Client: How does an antibody grip a site where two neighbouring arginines sit beside histidines, small residues and exposed backbone? The target is 6-carboxy-5,6,7,8-tetrahydropterin synthase from an unclassified Candidatus Omnitrophota bacterium, possibly just one domain.

Target sequence: MYEISIEDEFSAAHFLKLYDGSWERRHGHNWKVSVVVRSDTLDSMEVVVDFEALKPNLKKVLSEFAHICFNDHPEFKGGRKNPSTENIAKLIHDRLKVNFKSKTARLVKVTVCETPDACASYYPNR

Starting Fv: VH: EVQLVESGAEVKKPGSSVKVSCKASGGSISLRYITWVRQAPGQGLEWVGGFDSVRGTTNYAQKFQGRVTITADESTSTAYMELTSLTSEDTAVYYCARESPNIQTGFSPWGQGTLVTVSS VL: DIQLTQSPSSLSASVGDRVTITCQASQDKVLVINWYQQKPGKAPNLLIYDTDKLHTGVPSRFRGSGSGTDFTFTISSLQPEDIATYYCQQDLFYPFTFGQGTRLEIK

Predicted complex (target, then binder):
């Protein structure tokens, strides 16, 4: 079995509804995103998937979120869903999946870090 | 209306420490939003640091790292800023202010300021 | 760190004039800019938050605008009580930073 990963980053703001029902202040992060892909076999170039296909797909997905406040995004607007790092990781995965095409490789997780020491991962198909 | 009231002016010798207090009154207020800004005579505003009690962290401007400690006492509704190893360059008015607690930005209200004079 | 550069550093204008102050950020991030007025011997007062929103009780002659790295503060009709130093500020990314200030005088 083979595994590859890629990373990218973007700048965006968010604010969470806290346990006491109040909102924290709006603040920005330089979000770091890591995407992991696995396959049991290699393709005709002897790779899991071509980095030159995967990287532009990730960059295009992150361009939807660059320079926004996540709370204004349709997924989170109205406060019905907190734009937590966990929910952002799932959202990025779901967007990435739309254009991910491979007969043998799978997206196995997306990791999003709001700071270098605070990360959340989403694992599809568990 | 929330008000922030700071401790009185202080005159200090080089090498000593100062601890400025900032008491919140006039309503229920979380001290997790108290931040500190200083202004040397004739100079602009300079952020010193802030306390975020929700995240359990403090953030300090690099030039103050290692010399400043920001704390809060919820039982007395009072935040504190302590600055050590004072030099004449630390002569300034020290303000406490509240970061916006909600989706807004900006600092409001501000304390009246505490003049700290460091003289040799 | 995000540096904020105000222009001009000082200006003089007449009562009734339109006054414009700019604030430029060193990095293109998801910034919003706050504006403060400070009169001599007083604490700063928040005028504009979130780039273009008026703080409670602030006269409507004060306005803010901008995006990206370029932000503008405008007084539509200068009043005698507007003599002050004005600061831009960002509070989204640590460390929080202020512009160097713009001193406004009436001629």
């Amino acid at each position: 079995m083979y595994e590859i990963s890629i990373e990218d980053e973007f700048s965006a703001a968010h604010f969470l509804k806290l346990y006491d029902g109040s909102w924290e202040r709006r603040h920005g992060h330089n979000w770091k995103v890591s995407v992991v892909v696995r396959s049991d076999t290699l393709d005709s170039m002897e790779v899991v998937v071509d980095f030159e296909a995967l990287k532009p797909n990730l960059k295009k997905v992150l361009s939807e979120f660059a320079h926004i406040c996540f709370n204004d995004h349709p997924e989170f607007k109205g406060g019905r869903k907190n734009p937590s790092t966990e929910n952002i990781a799932k959202l990025i995965h779901d967007r990435l999946k739309v254009n991910f095409k491979s007969k043998t490789a799978r997206l196995v997780k997306v990791t999003v870090c709001e700071t270098p020491d605070a990360c959340a991962s989403y694992y599809p198909n568990r | 209306e929330v008000q922030l009231v700071e401790s009185g002016a202080e005159v200090k010798k080089p090498g000593s420490s100062v601890k400025v207090s900032c008491k919140a009154s006039g309503g229920s207020i979380s001290l997790r939003y108290i931040t500190w800004v200083r202004q040397a005579p004739g100079q602009g505003l300079e952020w010193v640091g802030g306390f975020d009690s929700v995240r359990g962290t403090t953030n300090y401007a690099q030039k103050f790292q290692g010399r400043v400690t920001i704390t809060a006492d919820e039982s007395t509704s009072t935040a504190y800023m302590e600055l050590t190893s004072l030099t004449s360059e630390d002569t300034a008015v020290y303000y406490c202010a509240r970061e916006s607690p909600n989706i807004q930005t900006g600092f409001s209200p501000w304390g009246q300021g505490t003049l700290v004079t460091v003289s040799s | 760190d995000i540096q904020l550069t105000q222009s001009p550093s000082s200006l003089s204008a007449s009562v009734g004039d339109r006054v414009t102050i700019t604030c430029q950020a060193s990095q293109d991030k998801v910034l919003v800019i706050n504006w403060y007025q400070q009169k001599p011997g007083k604490a700063p007062n928040l005028l504009i938050y979130d780039t273009d929103k008026l703080h409670t009780g602030v006269p409507s002659r004060f306005r803010g605008s901008g995006s990206g790295t370029d932000f503008t503060f405008t007084i539509s009709s200068l009043q005698p009580e507007d003599i002050a130093t004005y600061y831009c500020q960002q509070d989204l990314f640590y460390p929080f930073t202020f512009g160097q200030g713009t001193r406004l005088e009436i001629k």

Consultant: It has to satisfy charge, hydrogen bonding and shape together. All structures and binding outcomes here are predictions, untested by experiment. Numbering is sequential along each chain; binder residues carry VH or VL, and the rest are the target's. Each mutant is built on and compared with the reference, the best design so far.

Client: What happens with VL Asp91 to Tyr and VL Leu92 to Trp, in CDR-L3?

Consultant: The pair is predicted to impair binding severely. In the reference, VL Asp91 hydrogen-bonds through its backbone to Arg25, while VL Leu92 rests against Arg26 and His27 and makes a backbone-to-backbone hydrogen bond with Gly28. The mutant has no reliable pose; two large rings may crowd this close approach.

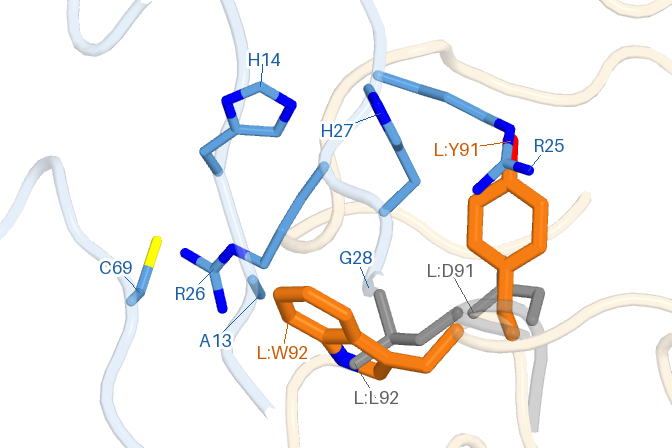
VL Asp91 to Tyr and VL Leu92 to Trp, overlaid on the earlier pose near Arg25 to Gly28, with old side chains gray, new ones orange and target residues blue. Only one of the repeated predictions is pictured each time, with dashes for its possible hydrogen bonds; a bond that most other predictions lack is treated as absent in the text.

Client: And VH Pro101 to Leu, in CDR-H3, with VL Asp50 to Tyr, in CDR-L2?

Consultant: This is predicted to impair binding. VH Pro101 only grazes Trp23, Glu24 and Arg25, but VL Asp50 forms a salt bridge with Arg26 that tyrosine cannot reproduce. That is the likelier cause, though the mutant's placement is uncertain.

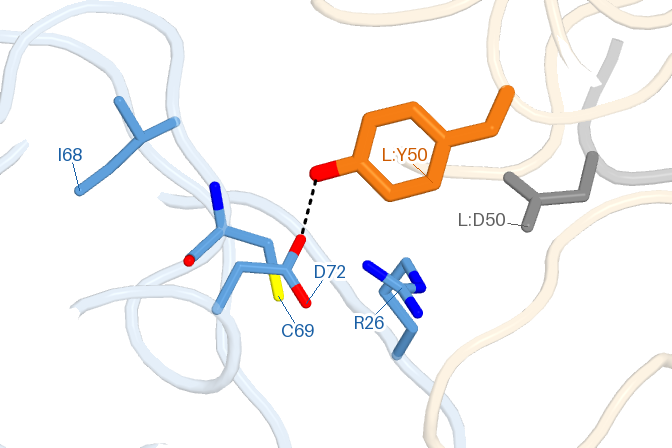
VL Asp50 to Tyr, with Arg26, Ile68 and Asp72.

Client: What about VH Ser100 to Arg, VH Asn102 to Ile, VL Asp50 to Asn and VL Phe93 to Ala?

Consultant: Together they are predicted to impair binding greatly, leaving no dependable pose. They remove the charge facing Arg26 and the ring lying on Gly28 and His29. Both VH positions skim Arg25, which might repel another arginine. Blame cannot be apportioned.

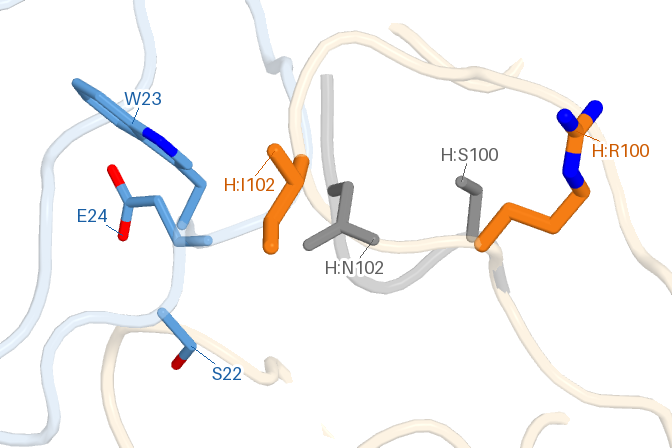
VH Ser100 to Arg and VH Asn102 to Ile, overlaid on the earlier pose near Trp23 and Glu24.

Client: How do VL Asp91 to Glu and VL Leu92 to Asp fare?

Consultant: They are predicted to impair binding sharply. Acids look suited to arginines, yet no convincing complex forms. Aspartate probably cannot replace leucine's nonpolar contact with Arg26 and His27, and glutamate may be too long.

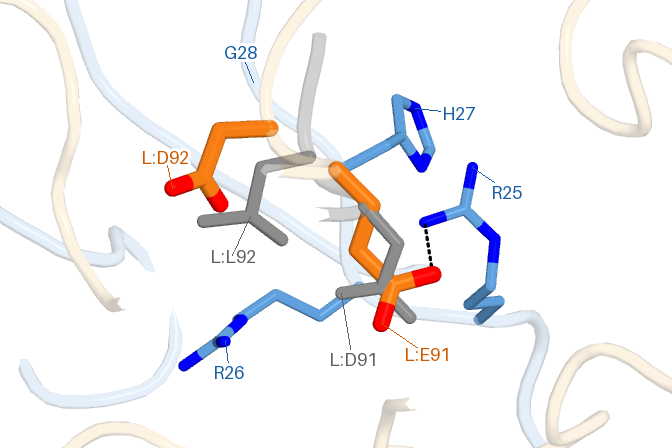
VL Asp91 to Glu and VL Leu92 to Asp, with Arg25 to Gly28.

Client: And VH Pro101 to Val alone?

Consultant: Binding is predicted to stay about the same, so the reference stands. Valine gives up proline's faint contacts. Elsewhere, VL Val30 gains contact with Ser11 and VL Lys29 loses its hydrogen bond to Asn30. Proline seems dispensable at this stage.

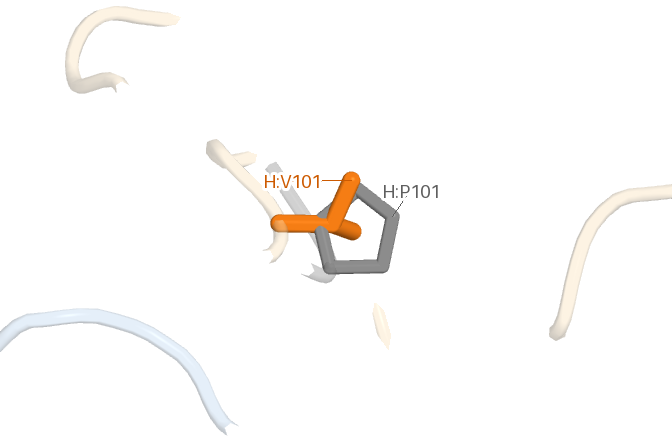
VH Pro101 to Val, with no target residue close enough to draw.

Client: Suppose we combine VH Arg32 to Tyr, VH Ser100 to His, VL Lys29 to Arg and VL Leu92 to Tyr?

Consultant: That is predicted to impair binding heavily, with no trustworthy pose. The VH residues only brush Leu18 and Arg25, whereas the VL residues hydrogen-bond to Asn30 and Gly28. Suspicion falls again on replacing VL Leu92, without proof.

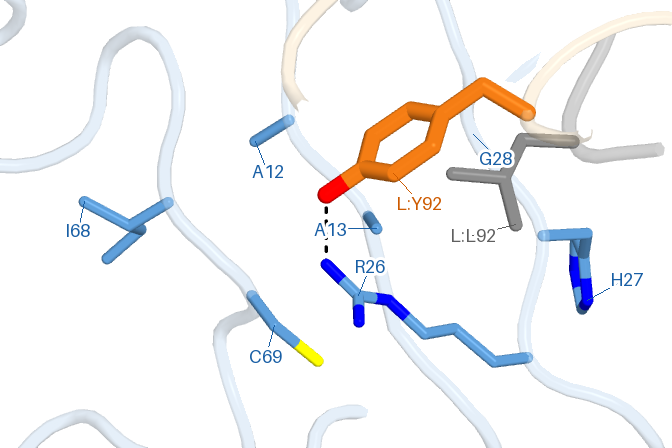
VL Leu92 to Tyr, with Arg26, His27 and Gly28.

Client: What does VL Phe93 to Asp do?

Consultant: On its own, it is predicted to impair binding drastically. Phenylalanine covers Gly28 and His29, and with aspartate the pose becomes unresolved. Glycine leaves backbone exposed, which plausibly suits a flat ring better than a small, water-loving charge.

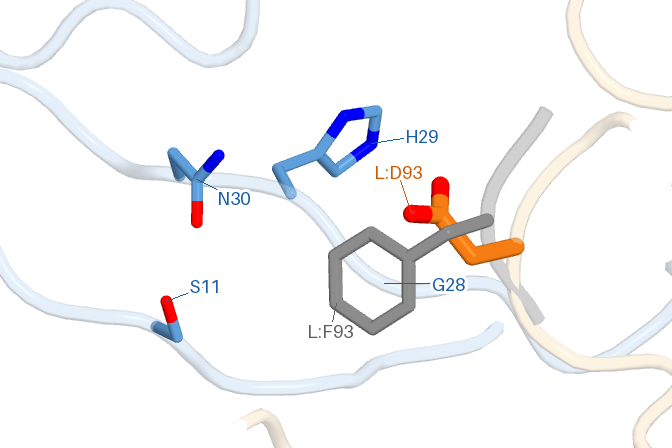
VL Phe93 to Asp, with Gly28, His29 and Asn30.

Client: And VH Val54 to Thr, in CDR-H2, with VH Thr105 to Leu, in CDR-H3?

Consultant: These are predicted to improve binding, and the mutant becomes the reference. Neither old residue touches the target consistently. Now threonine sits against His27, where a small polar group seems apt, and leucine lightly meets Arg25 and Arg26. Either could be responsible.

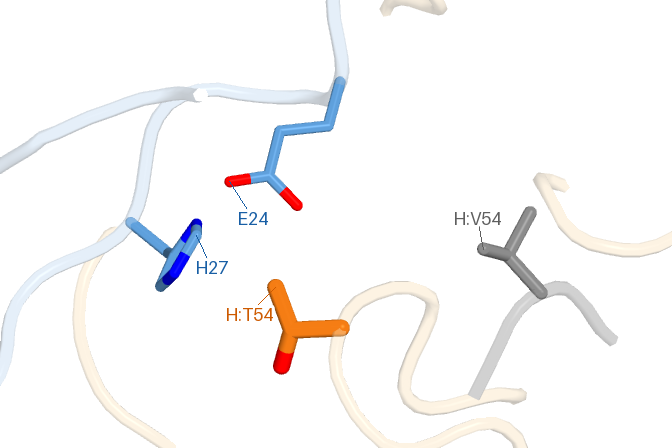
VH Val54 to Thr near Glu24 and His27, with the old binder overlaid on the new pose.

Client: What of VH Thr54 to Asn, VH Leu105 to Asp, VL Lys29 to Thr and VL Asp50 to Trp?

Consultant: The set is predicted to impair binding badly. It replaces both newly adopted residues, the lysine touching Ser11 and Asn30, and the acid paired with Arg26. Without a credible pose, their effects are inseparable.

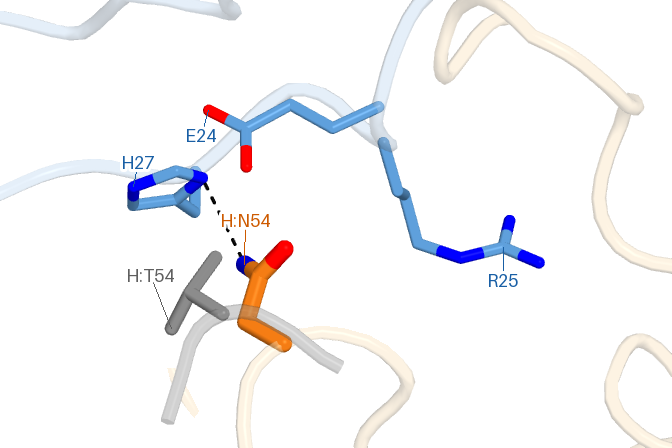
VH Thr54 to Asn, with Glu24, Arg25 and His27.

Client: And VH Glu99 to Asp, in CDR-H3?

Consultant: This single mutation is predicted to improve binding and is carried forward. The salt bridge with Arg25 survives, while glutamate's additional packing against it disappears. A shorter, less flexible acid may hold the charge more economically, but the contacts alone do not explain the gain.

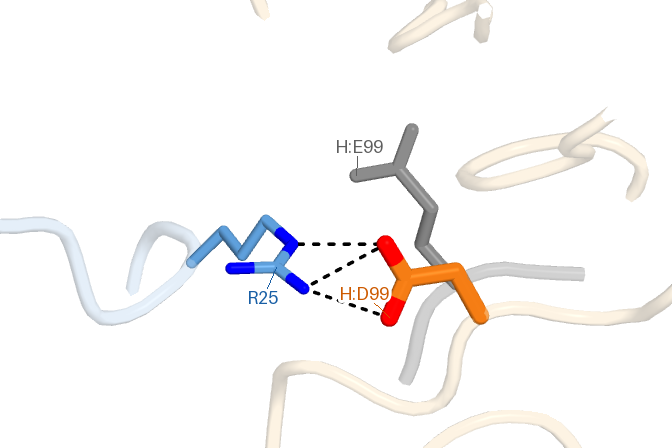
VH Glu99 to Asp, with Arg25.

Client: How about VH Arg55 to Lys, VH Asp99 to Glu, VH Ile103 to Gln and VL Asp52 to Ser?

Consultant: The combination is predicted to leave binding essentially unchanged and is not kept. VH Ile103 has by now lost its initial contacts; glutamine reaches Phe15 and Arg26, hydrogen-bonding to Arg26 and the Glu24 backbone. VH 99 still bridges to Arg25, and VH 55 and VL 52 stay clear of the target. Restoring glutamate and losing a hydrogen bond from VL Asp28 to His67 may offset the gains.

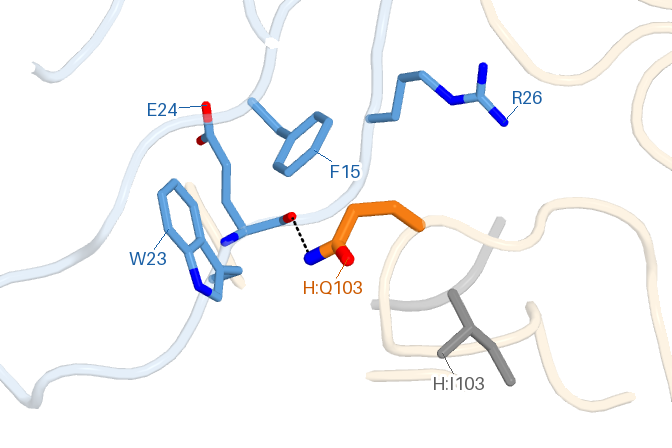
VH Ile103 to Gln near Phe15, Glu24 and Arg26, with the old binder overlaid on the new pose.

Client: And VH Arg55 to Lys and VH Ile103 to Pro, with VL Leu31 to Ile and VL Val32 to Asn in CDR-L1?

Consultant: They are predicted to improve binding, giving a new reference. The contacts offer no explanation: neither VH position engages the target before or after, VL 31 stops touching His67 and Ile68, and VL 32 still just grazes Arg26. Proline might stiffen CDR-H3, but that is conjecture.

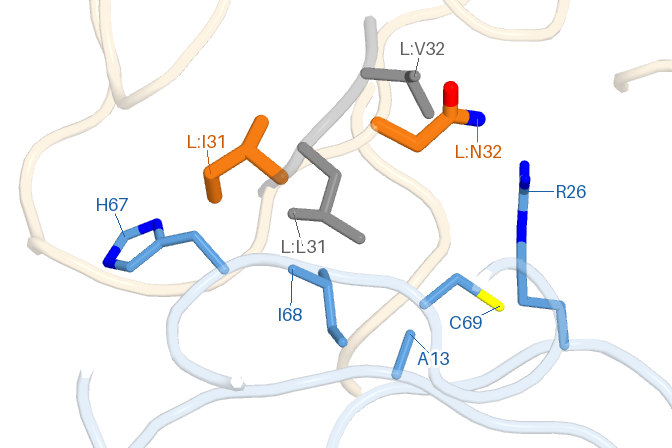
VL Leu31 to Ile and VL Val32 to Asn, with Arg26, His67 and Ile68.

Client: What about VL Asp28 to Met and VL Tyr94 to Glu?

Consultant: This mutant is predicted to impair binding substantially. Methionine trades a hydrogen bond to His67 for packing, and glutamate loses tyrosine's light touch on Arg25. VL Val30 also lets go of Ser11 and Ala12, which apparently outweighs new contacts elsewhere with His27, Asn30 and His67.

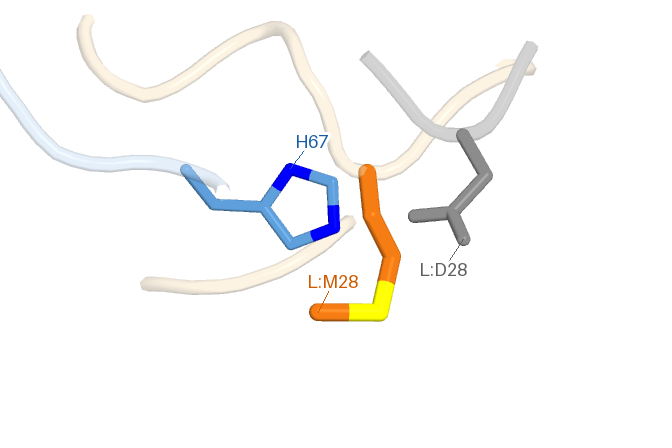
VL Asp28 to Met, with His67.

Client: And VL Asp91 to Ile?

Consultant: That alone is predicted to impair binding severely. In this reference, aspartate makes both a backbone hydrogen bond and a salt bridge with Arg25. Isoleucine keeps only the former, suggesting that the charge matters.

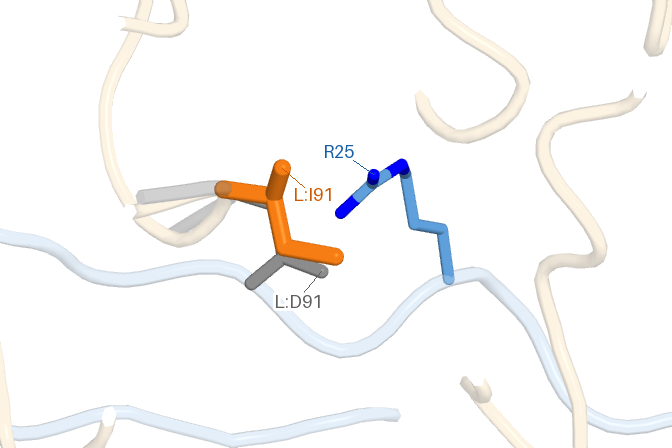
VL Asp91 to Ile, with Arg25.

Client: What happens with VH Pro101 to Ala, VL Asn32 to Gln, VL Asp91 to Glu and VL Leu92 to Gln?

Consultant: The four are predicted to impair binding greatly, and no pose is convincing. All the old residues touch Arg25 or Arg26, VL Asn32 only faintly. Keeping the charge at VL 91 is insufficient here, although glutamate never appears without VL Leu92 also changing.

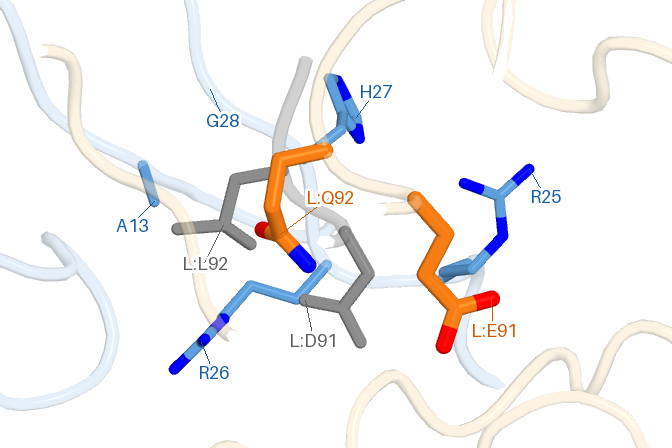
VL Asp91 to Glu and VL Leu92 to Gln, with Arg25 to Gly28.

Client: And VL Val30 to Phe?

Consultant: It is predicted to impair binding markedly. The ring contacts Ser11, Ala12, Ala13 and His67 as valine does, but the backbone hydrogen bond to Ser11 goes. So do the VL Asp28 bond to His67 and the VL Asp50 bridge to Arg26. Despite new contacts with Ser11, Glu24 and Arg25, the bulk probably shifts the fit unfavorably.

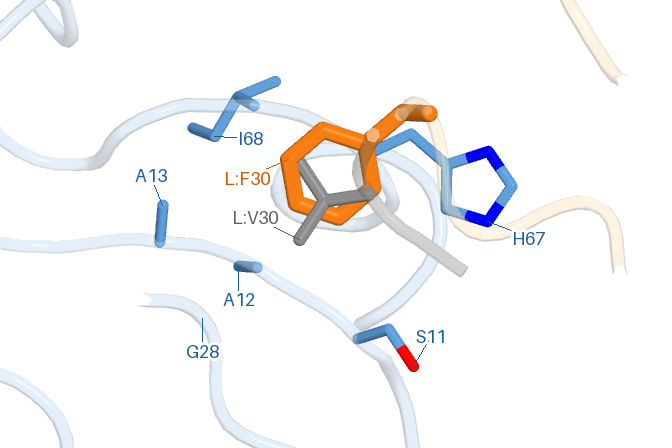
VL Val30 to Phe, with Ser11, Ala12, Ala13 and His67.

Client: Which design comes out best?

Consultant: The current reference, with VH Thr54, Lys55, Asp99, Pro103 and Leu105, plus VL Ile31 and Asn32. It is predicted to improve binding greatly over the start, with a confidently modelled interface.

Final Fv: VH: EVQLVESGAEVKKPGSSVKVSCKASGGSISLRYITWVRQAPGQGLEWVGGFDSTKGTTNYAQKFQGRVTITADESTSTAYMELTSLTSEDTAVYYCARDSPNPQLGFSPWGQGTLVTVSS VL: DIQLTQSPSSLSASVGDRVTITCQASQDKVININWYQQKPGKAPNLLIYDTDKLHTGVPSRFRGSGSGTDFTFTISSLQPEDIATYYCQQDLFYPFTFGQGTRLEIK

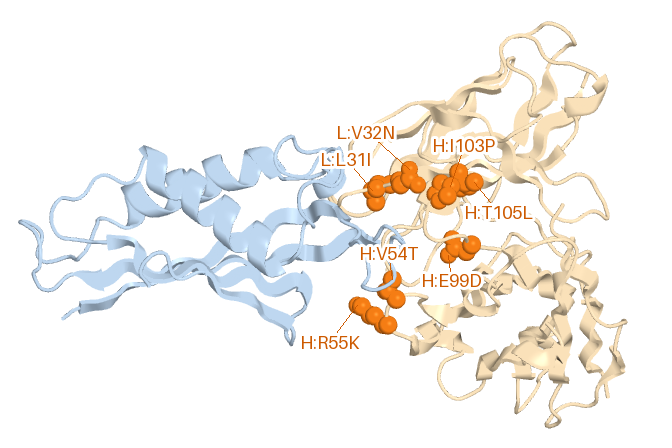
The final complex, with target pale blue, binder pale orange and side chains changed from the start as orange spheres.

Client: So what does this target want?

Consultant: The predictions favor short acids facing the arginines: VH Asp99 and VL Asp91 at Arg25, and VL Asp50 at Arg26. They favor nonpolar VL Leu92 and aromatic VL Phe93 along His27 to His29, compact VL Val30 at Ser11 to Ala13, and a hydrogen-bonding VL Asp28 at His67. VH Pro101, VH Gln104 and VL Phe96 further enclose Arg25.

Single mutations argue against a hydrophobe replacing the acid at VL 91, an acid at VL 93 and bulk at VL 30. Replacing VL Asp50 or VL Leu92 also looks risky, though that evidence comes only from combinations. The predicted gains come from keeping this core, shortening the acid at VH 99 and adjusting the periphery.